Student: What kind of surface does this nanobody cover? The target is a polymerase beta nucleotidyltransferase domain-containing protein from Candidatus Uhrbacteria.

Target sequence: MKRDVILDSIRRLIQSELPEAEESYLFGSWAKGSAVPTSDIDIAVAGQCLLDEKKISSLRRLLETIPTLRKIDLIDLGRVDAAFREEILKHAKPL

Starting nanobody: EVQLVESGGGVVQPGGSLRLSCVASRIDVEDYFMAWYRQTPGNQRDWLATITGSGLIFYADSVKGRFTVSRDNAKNTVYLQMNSLRPEDTALYYCRDYNEQYWGQGTLVTVSS

The two are predicted to dock like this:
Amino acid sequence: MKRDVILDSIRRLIQSELPEAEESYLFGSWAKGSAVPTSDIDIAVAGQCLLDEKKISSLRRLLETIPTLRKIDLIDLGRVDAAFREEILKHAKPL
Amino acid sequence: EVQLVESGGGVVQPGGSLRLSCVASRIDVEDYFMAWYRQTPGNQRDWLATITGSGLIFYADSVKGRFTVSRDNAKNTVYLQMNSLRPEDTALYYCRDYNEQYWGQGTLVTVSS
């Protein structure tokens, strides 16, 4: 499955299930361009306010329905420490 | 409900090493963002390191090169290998599950000569 199709599917699920996420980012090997065919996909989201945990959990389950063998990791930047957030964002790219 | 149990703390001389363990229940550590923190009395918990579900690892500047995170998915355990320990590493060490925002009870590390 092609990278662009997977990313489009992720964007659509975020928009439909978590519209409060005003920002979404790709990070890790996919953002750095060092991904191999088996590389997992790292996604970060953020809203103006803390995002609803139940919506985050539901979105994680829906992301598993995307037809790829790669794991899709999702984290809410509103729930991480500033130092960790800065490390994530150093090489992150808008999704 | 998620439970996280830290162990491996103890008393060690400066320059020594310790390996901390965090055993998780009700979650698979390979699917979650798992982190290590430490806290001294009267201070906020300091973030030290995170391992993502994908295995990507982030470290705070204060511990880079001295601490290493790893995990064993079969044992559902995350580790913190601490080398070249200093007196200022004395603290209560916690693991955290970012996805469910759960904390363990902590394990005490004392570095003193």

Tutor: It covers a hydrophobic patch formed by target F27, I75, V80, F84 and I88, bordered by acidic D40, D42, D73, D81 and E87 and basic R60 and K71. Numbering runs sequentially along each chain, not by an antibody scheme. All the structures and binding effects we discuss are computed, not measured.

Student: The first trial makes E to G at position 30, S to R at 54, L to Y at 56 and Y to L at 98. The old residues respectively contact target K71; D40, D42 and D73; F27 and G28; and I75, V80 and F84. What happens to binding?

Tutor: It is predicted to weaken, so the starting design remains the parent sequence, the best so far, on which the next trial builds. No reliable binding pose emerges to show which substitution matters.

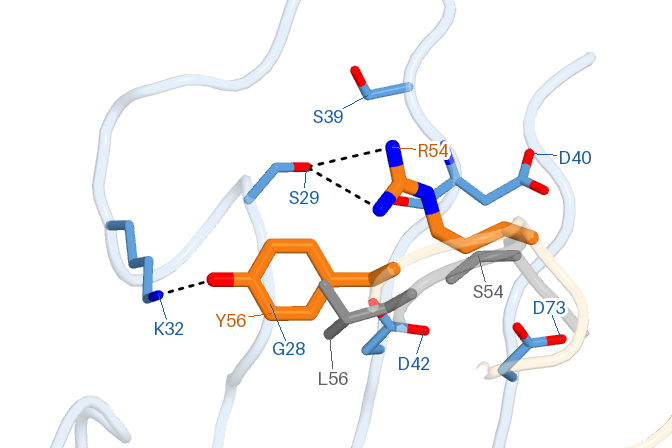
S to R at position 54 and L to Y at 56 near target G28, D40 and D42, with old side chains gray, new ones orange and target residues blue. Only one of the repeated predictions is pictured each time, with dashes for its possible hydrogen bonds; the discussion ignores those that don't recur across predictions.

Student: Next come D to N at position 31, Y to H at 32, F to N at 33 and F to Y at 58. Binder D31 forms a salt bridge with target K71, and binder Y32 has no steady partner. Position 33 touches target F27, D73 and I75, and position 58 target F27, F84, E87 and I88. Does binding go down?

Tutor: No, predicted binding goes up, and this becomes the parent sequence. Binder N31 hydrogen-bonds to target K71, while binder N33 hydrogen-bonds to target D73 and the L74 backbone and still touches I75. Position 32 stays unengaged, and position 58 loses target I88. An amide may suit D73 better than a phenyl ring does, but no substitution is isolated here.

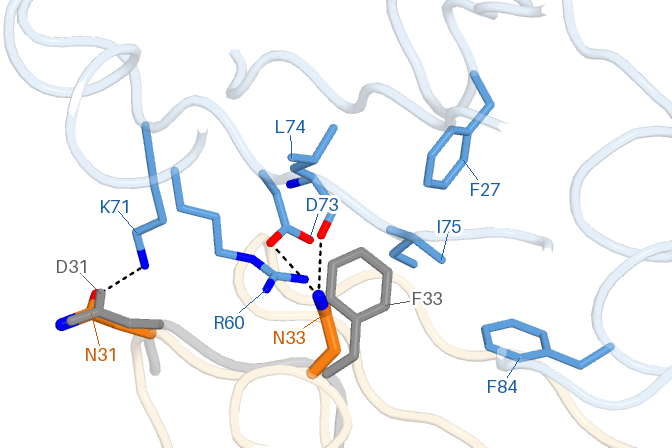
F to N at position 33 and D to N at 31, with target K71, D73, L74 and I75.

Student: Take N to Y at position 31, T to I at 50, G to R at 53 and Y to T at 58. In that order, the old residues bond to target K71, touch F84, graze K71 and D73, and lie against F27, F84 and E87. Does this improve or worsen binding?

Tutor: It greatly worsens predicted binding, with no dependable pose. Crowding from larger side chains and loss of aromatic packing are both possible causes.

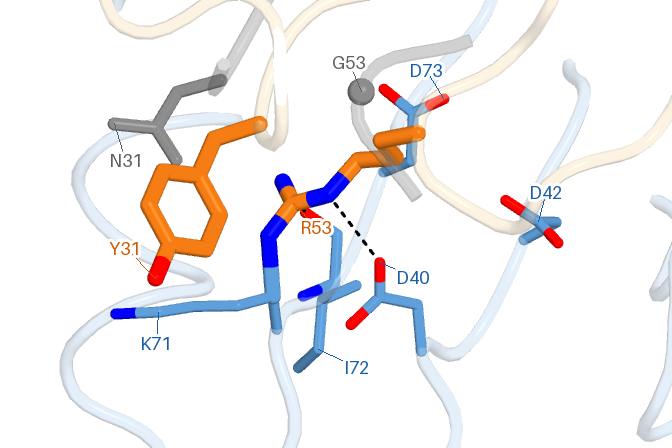
G to R at position 53 and N to Y at 31, near target K71, I72 and D73.

Student: Binder S54 touches target D40 and hydrogen-bonds to D42. What happens with S to T at position 54?

Tutor: Predicted binding improves, and the substitution is carried forward. Threonine keeps those contacts and also rests against target D42. Its extra methyl probably tightens the fit while the hydroxyl still serves the carboxylate.

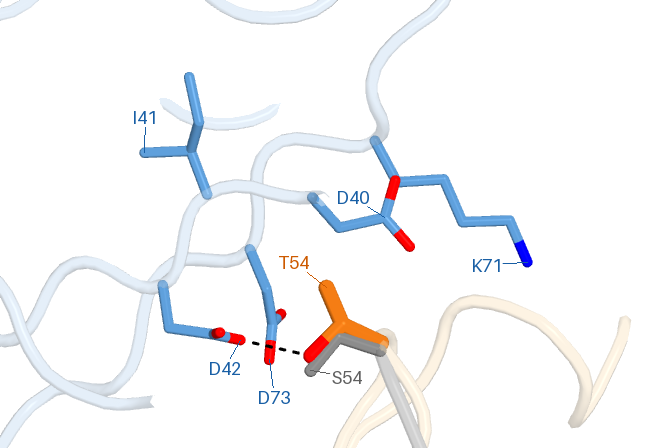
S to T at position 54, beside target D40 and D42.

Student: Suppose I introduce N to E at position 31, G to K at 53, L to R at 56 and Y to V at 58. Position 31 bonds to target K71, and the backbone at 53 to target D73. Position 56 touches target F27 and D42, and 58 target F27, F84 and E87. Does binding drop?

Tutor: Yes, it is predicted to drop sharply. Binder K53 gains a salt bridge with target E64, but binder E31 sits near that same acid, binder R56 approaches target K32, and binder V58 loses target F27. Like charges and reduced packing may outweigh the new bridge.

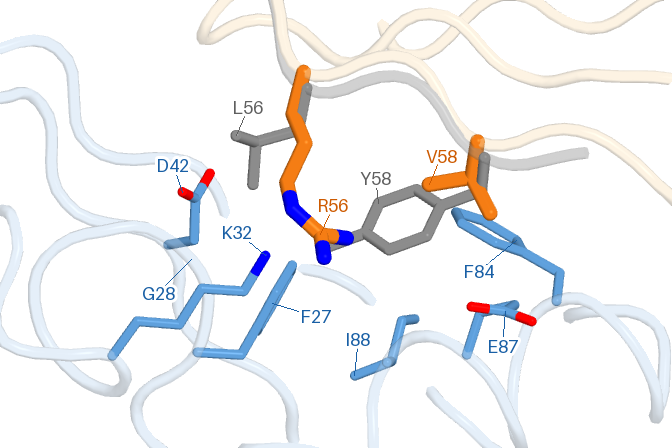
L to R at position 56 and Y to V at 58, with target F27, K32, F84 and E87.

Student: Is binding better or worse with T to N at position 52, T to V at 54, L to M at 56 and Y to D at 59? Position 52 grazes target D42, D73 and I75, and 59 grazes E87. Position 54 engages target D40 and D42, and 56 meets F27 and D42.

Tutor: Far worse in the prediction, which cannot place the binder reliably. Valine lacks the hydroxyl that bonds to target D42, which may contribute.

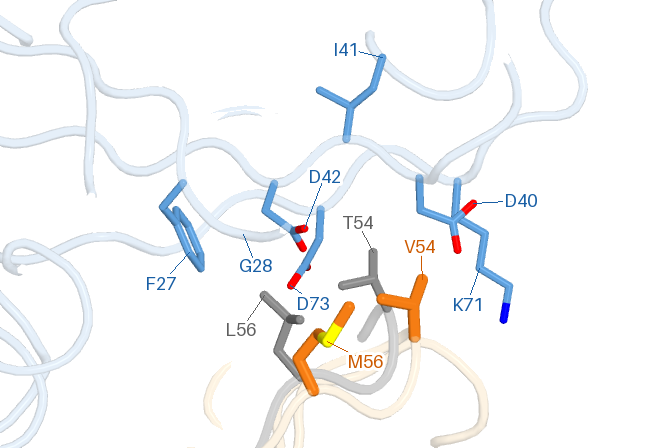
T to V at position 54 and L to M at 56, overlaid on the parent pose near target F27, D40 and D42.

Student: Binder N33 hydrogen-bonds to target D73 and touches I75. What happens if we go with N to D at position 33?

Tutor: Predicted binding gets much weaker, and no trustworthy pose remains. Aspartate is about the same size, so the likely problem is replacing a hydrogen-bond donor with a negative charge beside target D73.

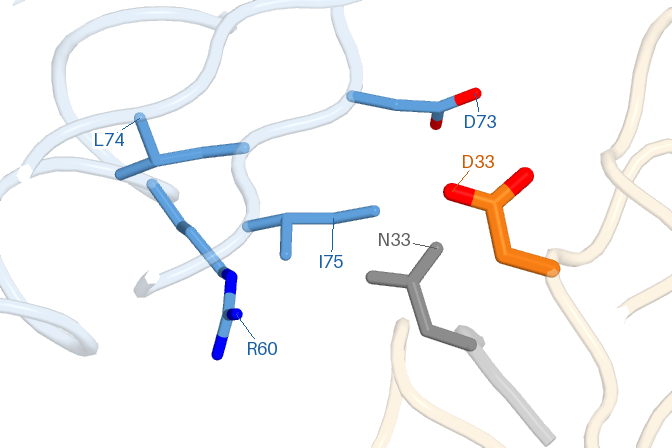
N to D at position 33, with target R60, D73 and I75.

Student: Binder E30 forms a salt bridge with target K71. If I introduce E to S at position 30, does binding go down?

Tutor: No, it is predicted to hold steady, and the parent sequence is retained. Serine makes no lasting contact, suggesting that the bridge adds little, as is common where water competes for charges.

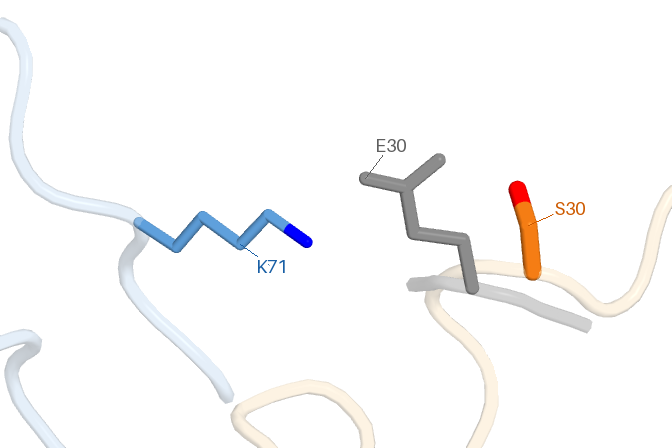
E to S at position 30, near target K71.

Student: Now combine E to S at position 30 with Y to F at 58, R to G at 96 and E to T at 100. Position 30 pairs with target K71, 58 touches target F27, F84 and E87, 96 bonds to the target R79 backbone, and 100 has no steady partner. Does that improve or worsen binding?

Tutor: It improves predicted binding, and all four enter the parent sequence. Binder F58 adds target I88, and the backbone at 30 bonds to target K71. Position 96 has no steady contact, while 100 grazes target E53. Elsewhere, target D81 gains a salt bridge from binder R45 and a hydrogen bond from binder Y98. Better hydrophobic fit and these D81 contacts may both help, but the credit belongs to the group.

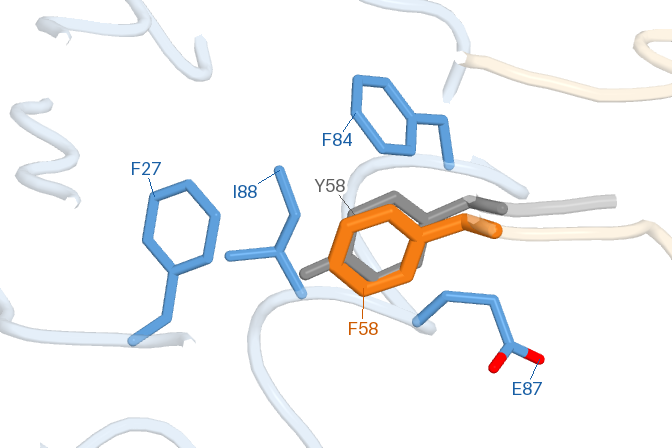
Y to F at position 58, among target F27, F84, E87 and I88.

Student: What happens with N to G at position 31, T to S at 52, Y to V at 59 and Y to P at 98? Position 31 bonds to target K71, while 52 and 59 only brush the target. Position 98 lies against target V80 and F84 and bonds to D81.

Tutor: Binding is expected to be far weaker, and the pose is unresolved. Proline offers neither tyrosine's aromatic ring nor its hydroxyl, though the other substitutions could matter too.

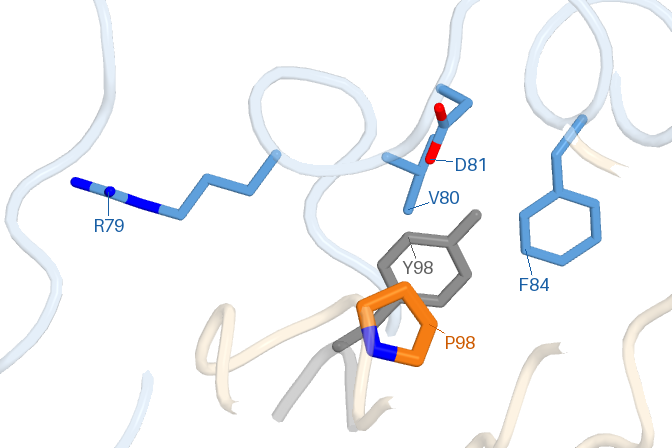
Y to P at position 98, overlaid on the parent pose near target V80, D81 and F84.

Student: Does binding fall with N to G at position 31, T to A at 50, L to I at 56 and Y to H at 98? The old residues respectively contact target K71; F84; F27 and D42; and V80, D81 and F84.

Tutor: Yes, predicted binding falls steeply. Without a credible pose, thinner packing around target F84 is only a guess at the cause.

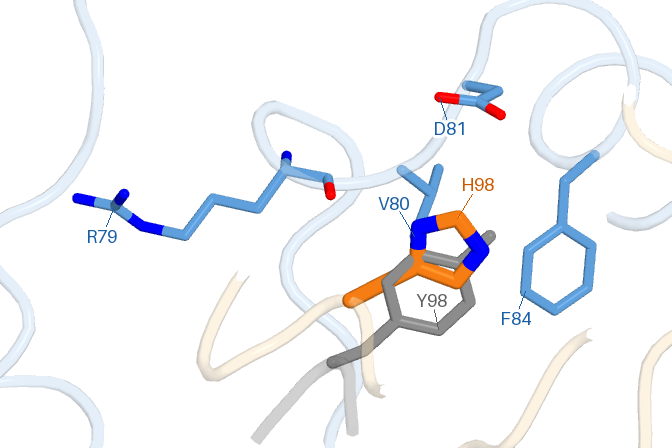
Y to H at position 98, with target V80, D81 and F84.

Student: Binder N99 rests against target R60. Can you tell me whether N to A at position 99 improves or worsens binding?

Tutor: It worsens predicted binding greatly. Alanine has no steady contact, and hydrogen bonds vanish from binder N33 to target D73 and from binder Q101 to the target R79 backbone. Binder G53 and T54 pick up target K71, so the asparagine may help seat the whole interface.

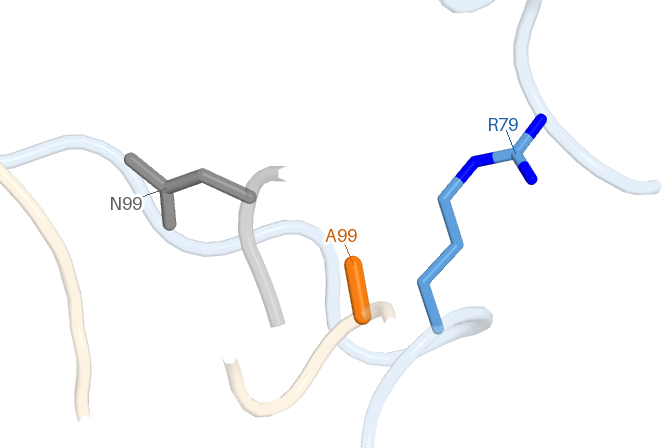
N to A at position 99 near target R79, with the old binder laid onto the new pose.

Student: Binder L56 touches target F27 and D42. What happens with L to Y at position 56 alone?

Tutor: Nothing much; predicted binding is roughly unchanged, and the parent sequence keeps leucine. Tyrosine instead meets target G28 and S29 and hydrogen-bonds to K32, while binder T52 bonds to target D42. The gains seem to balance the losses.

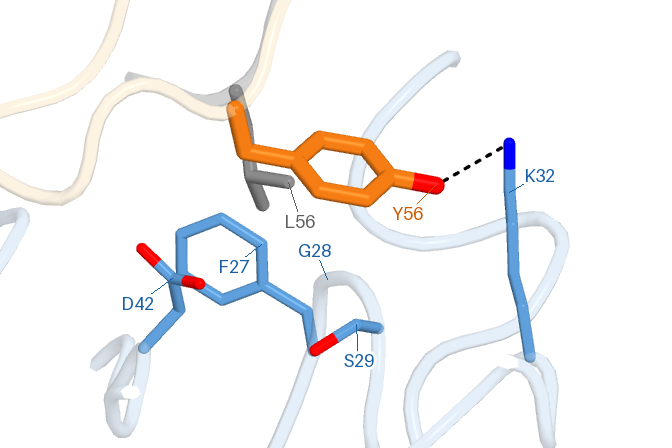
L to Y at position 56, with target F27, G28, S29 and K32.

Student: Suppose I introduce N to S at position 33, T to Q at 50, G to N at 53 and L to I at 56. The old residues respectively contact target D73 and I75; F84; D73; and F27 and D42. Does binding go down?

Tutor: Yes, a large drop is predicted, with no settled pose. Disturbing positions 33 and 53, which both hydrogen-bond to target D73, is one plausible cause.

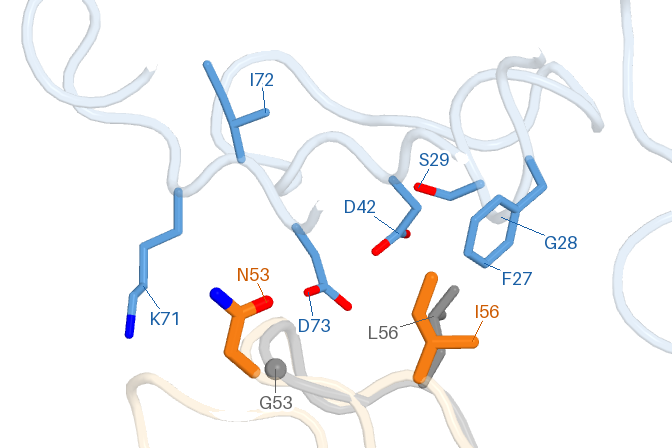
L to I at position 56 and G to N at 53, near target F27, D42 and D73.

Student: Consider N to K at position 31, L to V at 56, N to Y at 99 and Q to Y at 101. The old partners are target K71; F27 and D42; R60; and the R79 backbone. Does this help or hurt binding?

Tutor: It hurts predicted binding badly. Binder Y99 keeps target R60 and bonds to D73, and binder Y101 touches target E53 and R79. However, position 31 disengages, 56 touches only target G28, and binder N33 and G53 lose their bonds to target D73. The new contacts apparently cannot replace the old.

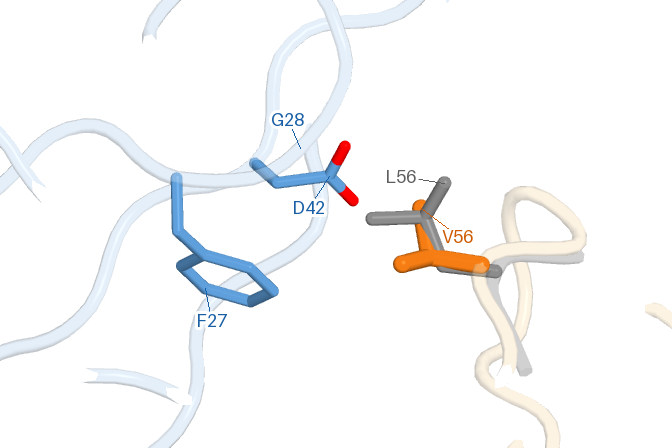
L to V at position 56, with target F27, G28 and D42.

Student: Binder T52 only brushes target D42, D73, I75 and F84. What happens with T to I at position 52?

Tutor: Predicted binding gets weaker. Isoleucine presses against target F27, D42 and I75, but binder L56 loses target F27 and D42, and binder N33 loses its bond to target D73. The added bulk probably displaces useful neighbors.

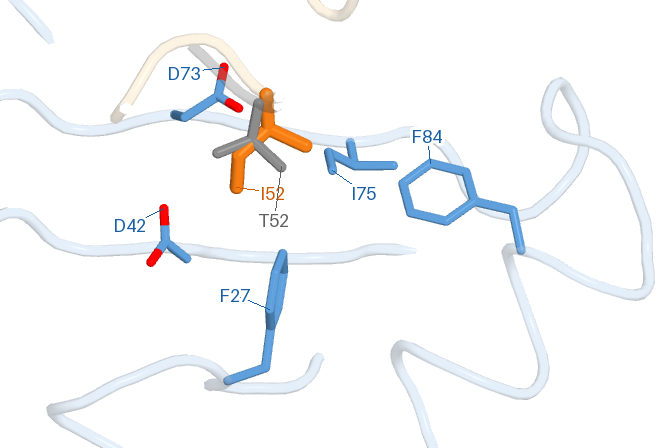
T to I at position 52, among target F27, D42, D73 and I75.

Student: Binder F58 nestles against target F27, F84, E87 and I88. If I introduce F to W at position 58, does binding go down?

Tutor: Yes, it drops sharply in the prediction. Tryptophan loses target I88 but keeps the rest. The larger ring may fit poorly, though the contacts alone don't explain so large an effect.

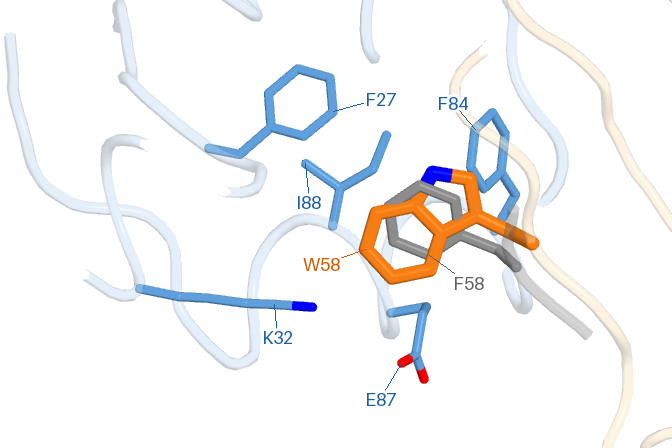
F to W at position 58, with target F27, F84, E87 and I88.

Student: Do T to S at position 50, L to I at 56, F to Y at 58 and Y to F at 98 together improve or worsen binding? The old partners are target F84; F27 and D42; F27, F84, E87 and I88; and V80, D81 and F84.

Tutor: They greatly worsen predicted binding, leaving no reliable pose. Each is conservative, but altered packing and loss of the hydroxyl that bonds to target D81 may add up.

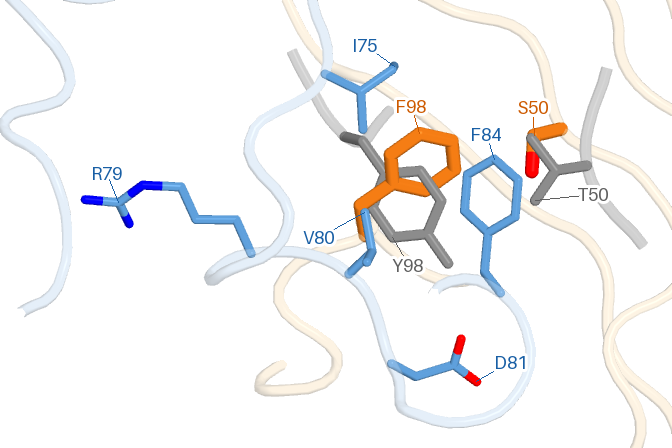
Y to F at position 98 and T to S at 50, near target V80, D81 and F84.

Student: Which design is best overall?

Tutor: The one from the ninth trial, predicted to bind far better than the start. It carries binder S30, N31, H32, N33, T54, G96 and T100, with position 58 back at phenylalanine.

Its sequence: EVQLVESGGGVVQPGGSLRLSCVASRIDVSNHNMAWYRQTPGNQRDWLATITGTGLIFYADSVKGRFTVSRDNAKNTVYLQMNSLRPEDTALYYCGDYNTQYWGQGTLVTVSS

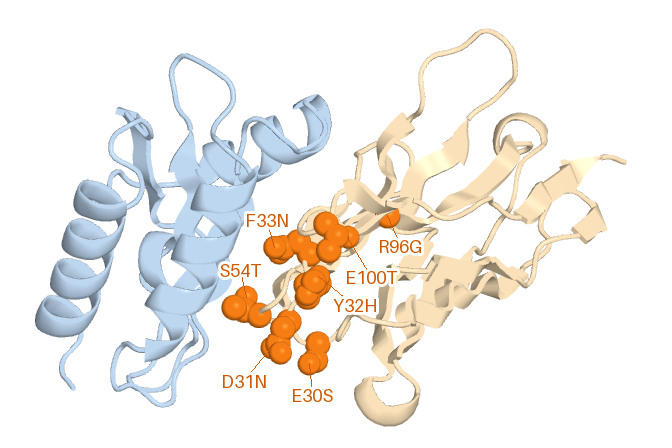
The final complex, with the target pale blue, the binder pale orange and side chains that differ from the start as orange spheres.

Student: So what does this target want from a binder?

Tutor: The predictions favor neutral hydrogen-bond donors at its acidic edge: binder N33 and the G53 backbone for target D73, binder T54 for target D42, and binder Y98 for target D81, which framework Y37 and R45 also engage. Over the hydrophobic patch they favor phenylalanine at 58, alongside binder W47, T50 and the Y98 ring, and they favor keeping asparagine at 99 against target R60. Position 56 accepts leucine or tyrosine, and position 30 needs no salt bridge.

They argue against a negative charge at 33, isoleucine at 52, tryptophan at 58 and alanine at 99. More broadly, they disfavor new contacts that come at the cost of the bond between binder N33 and target D73.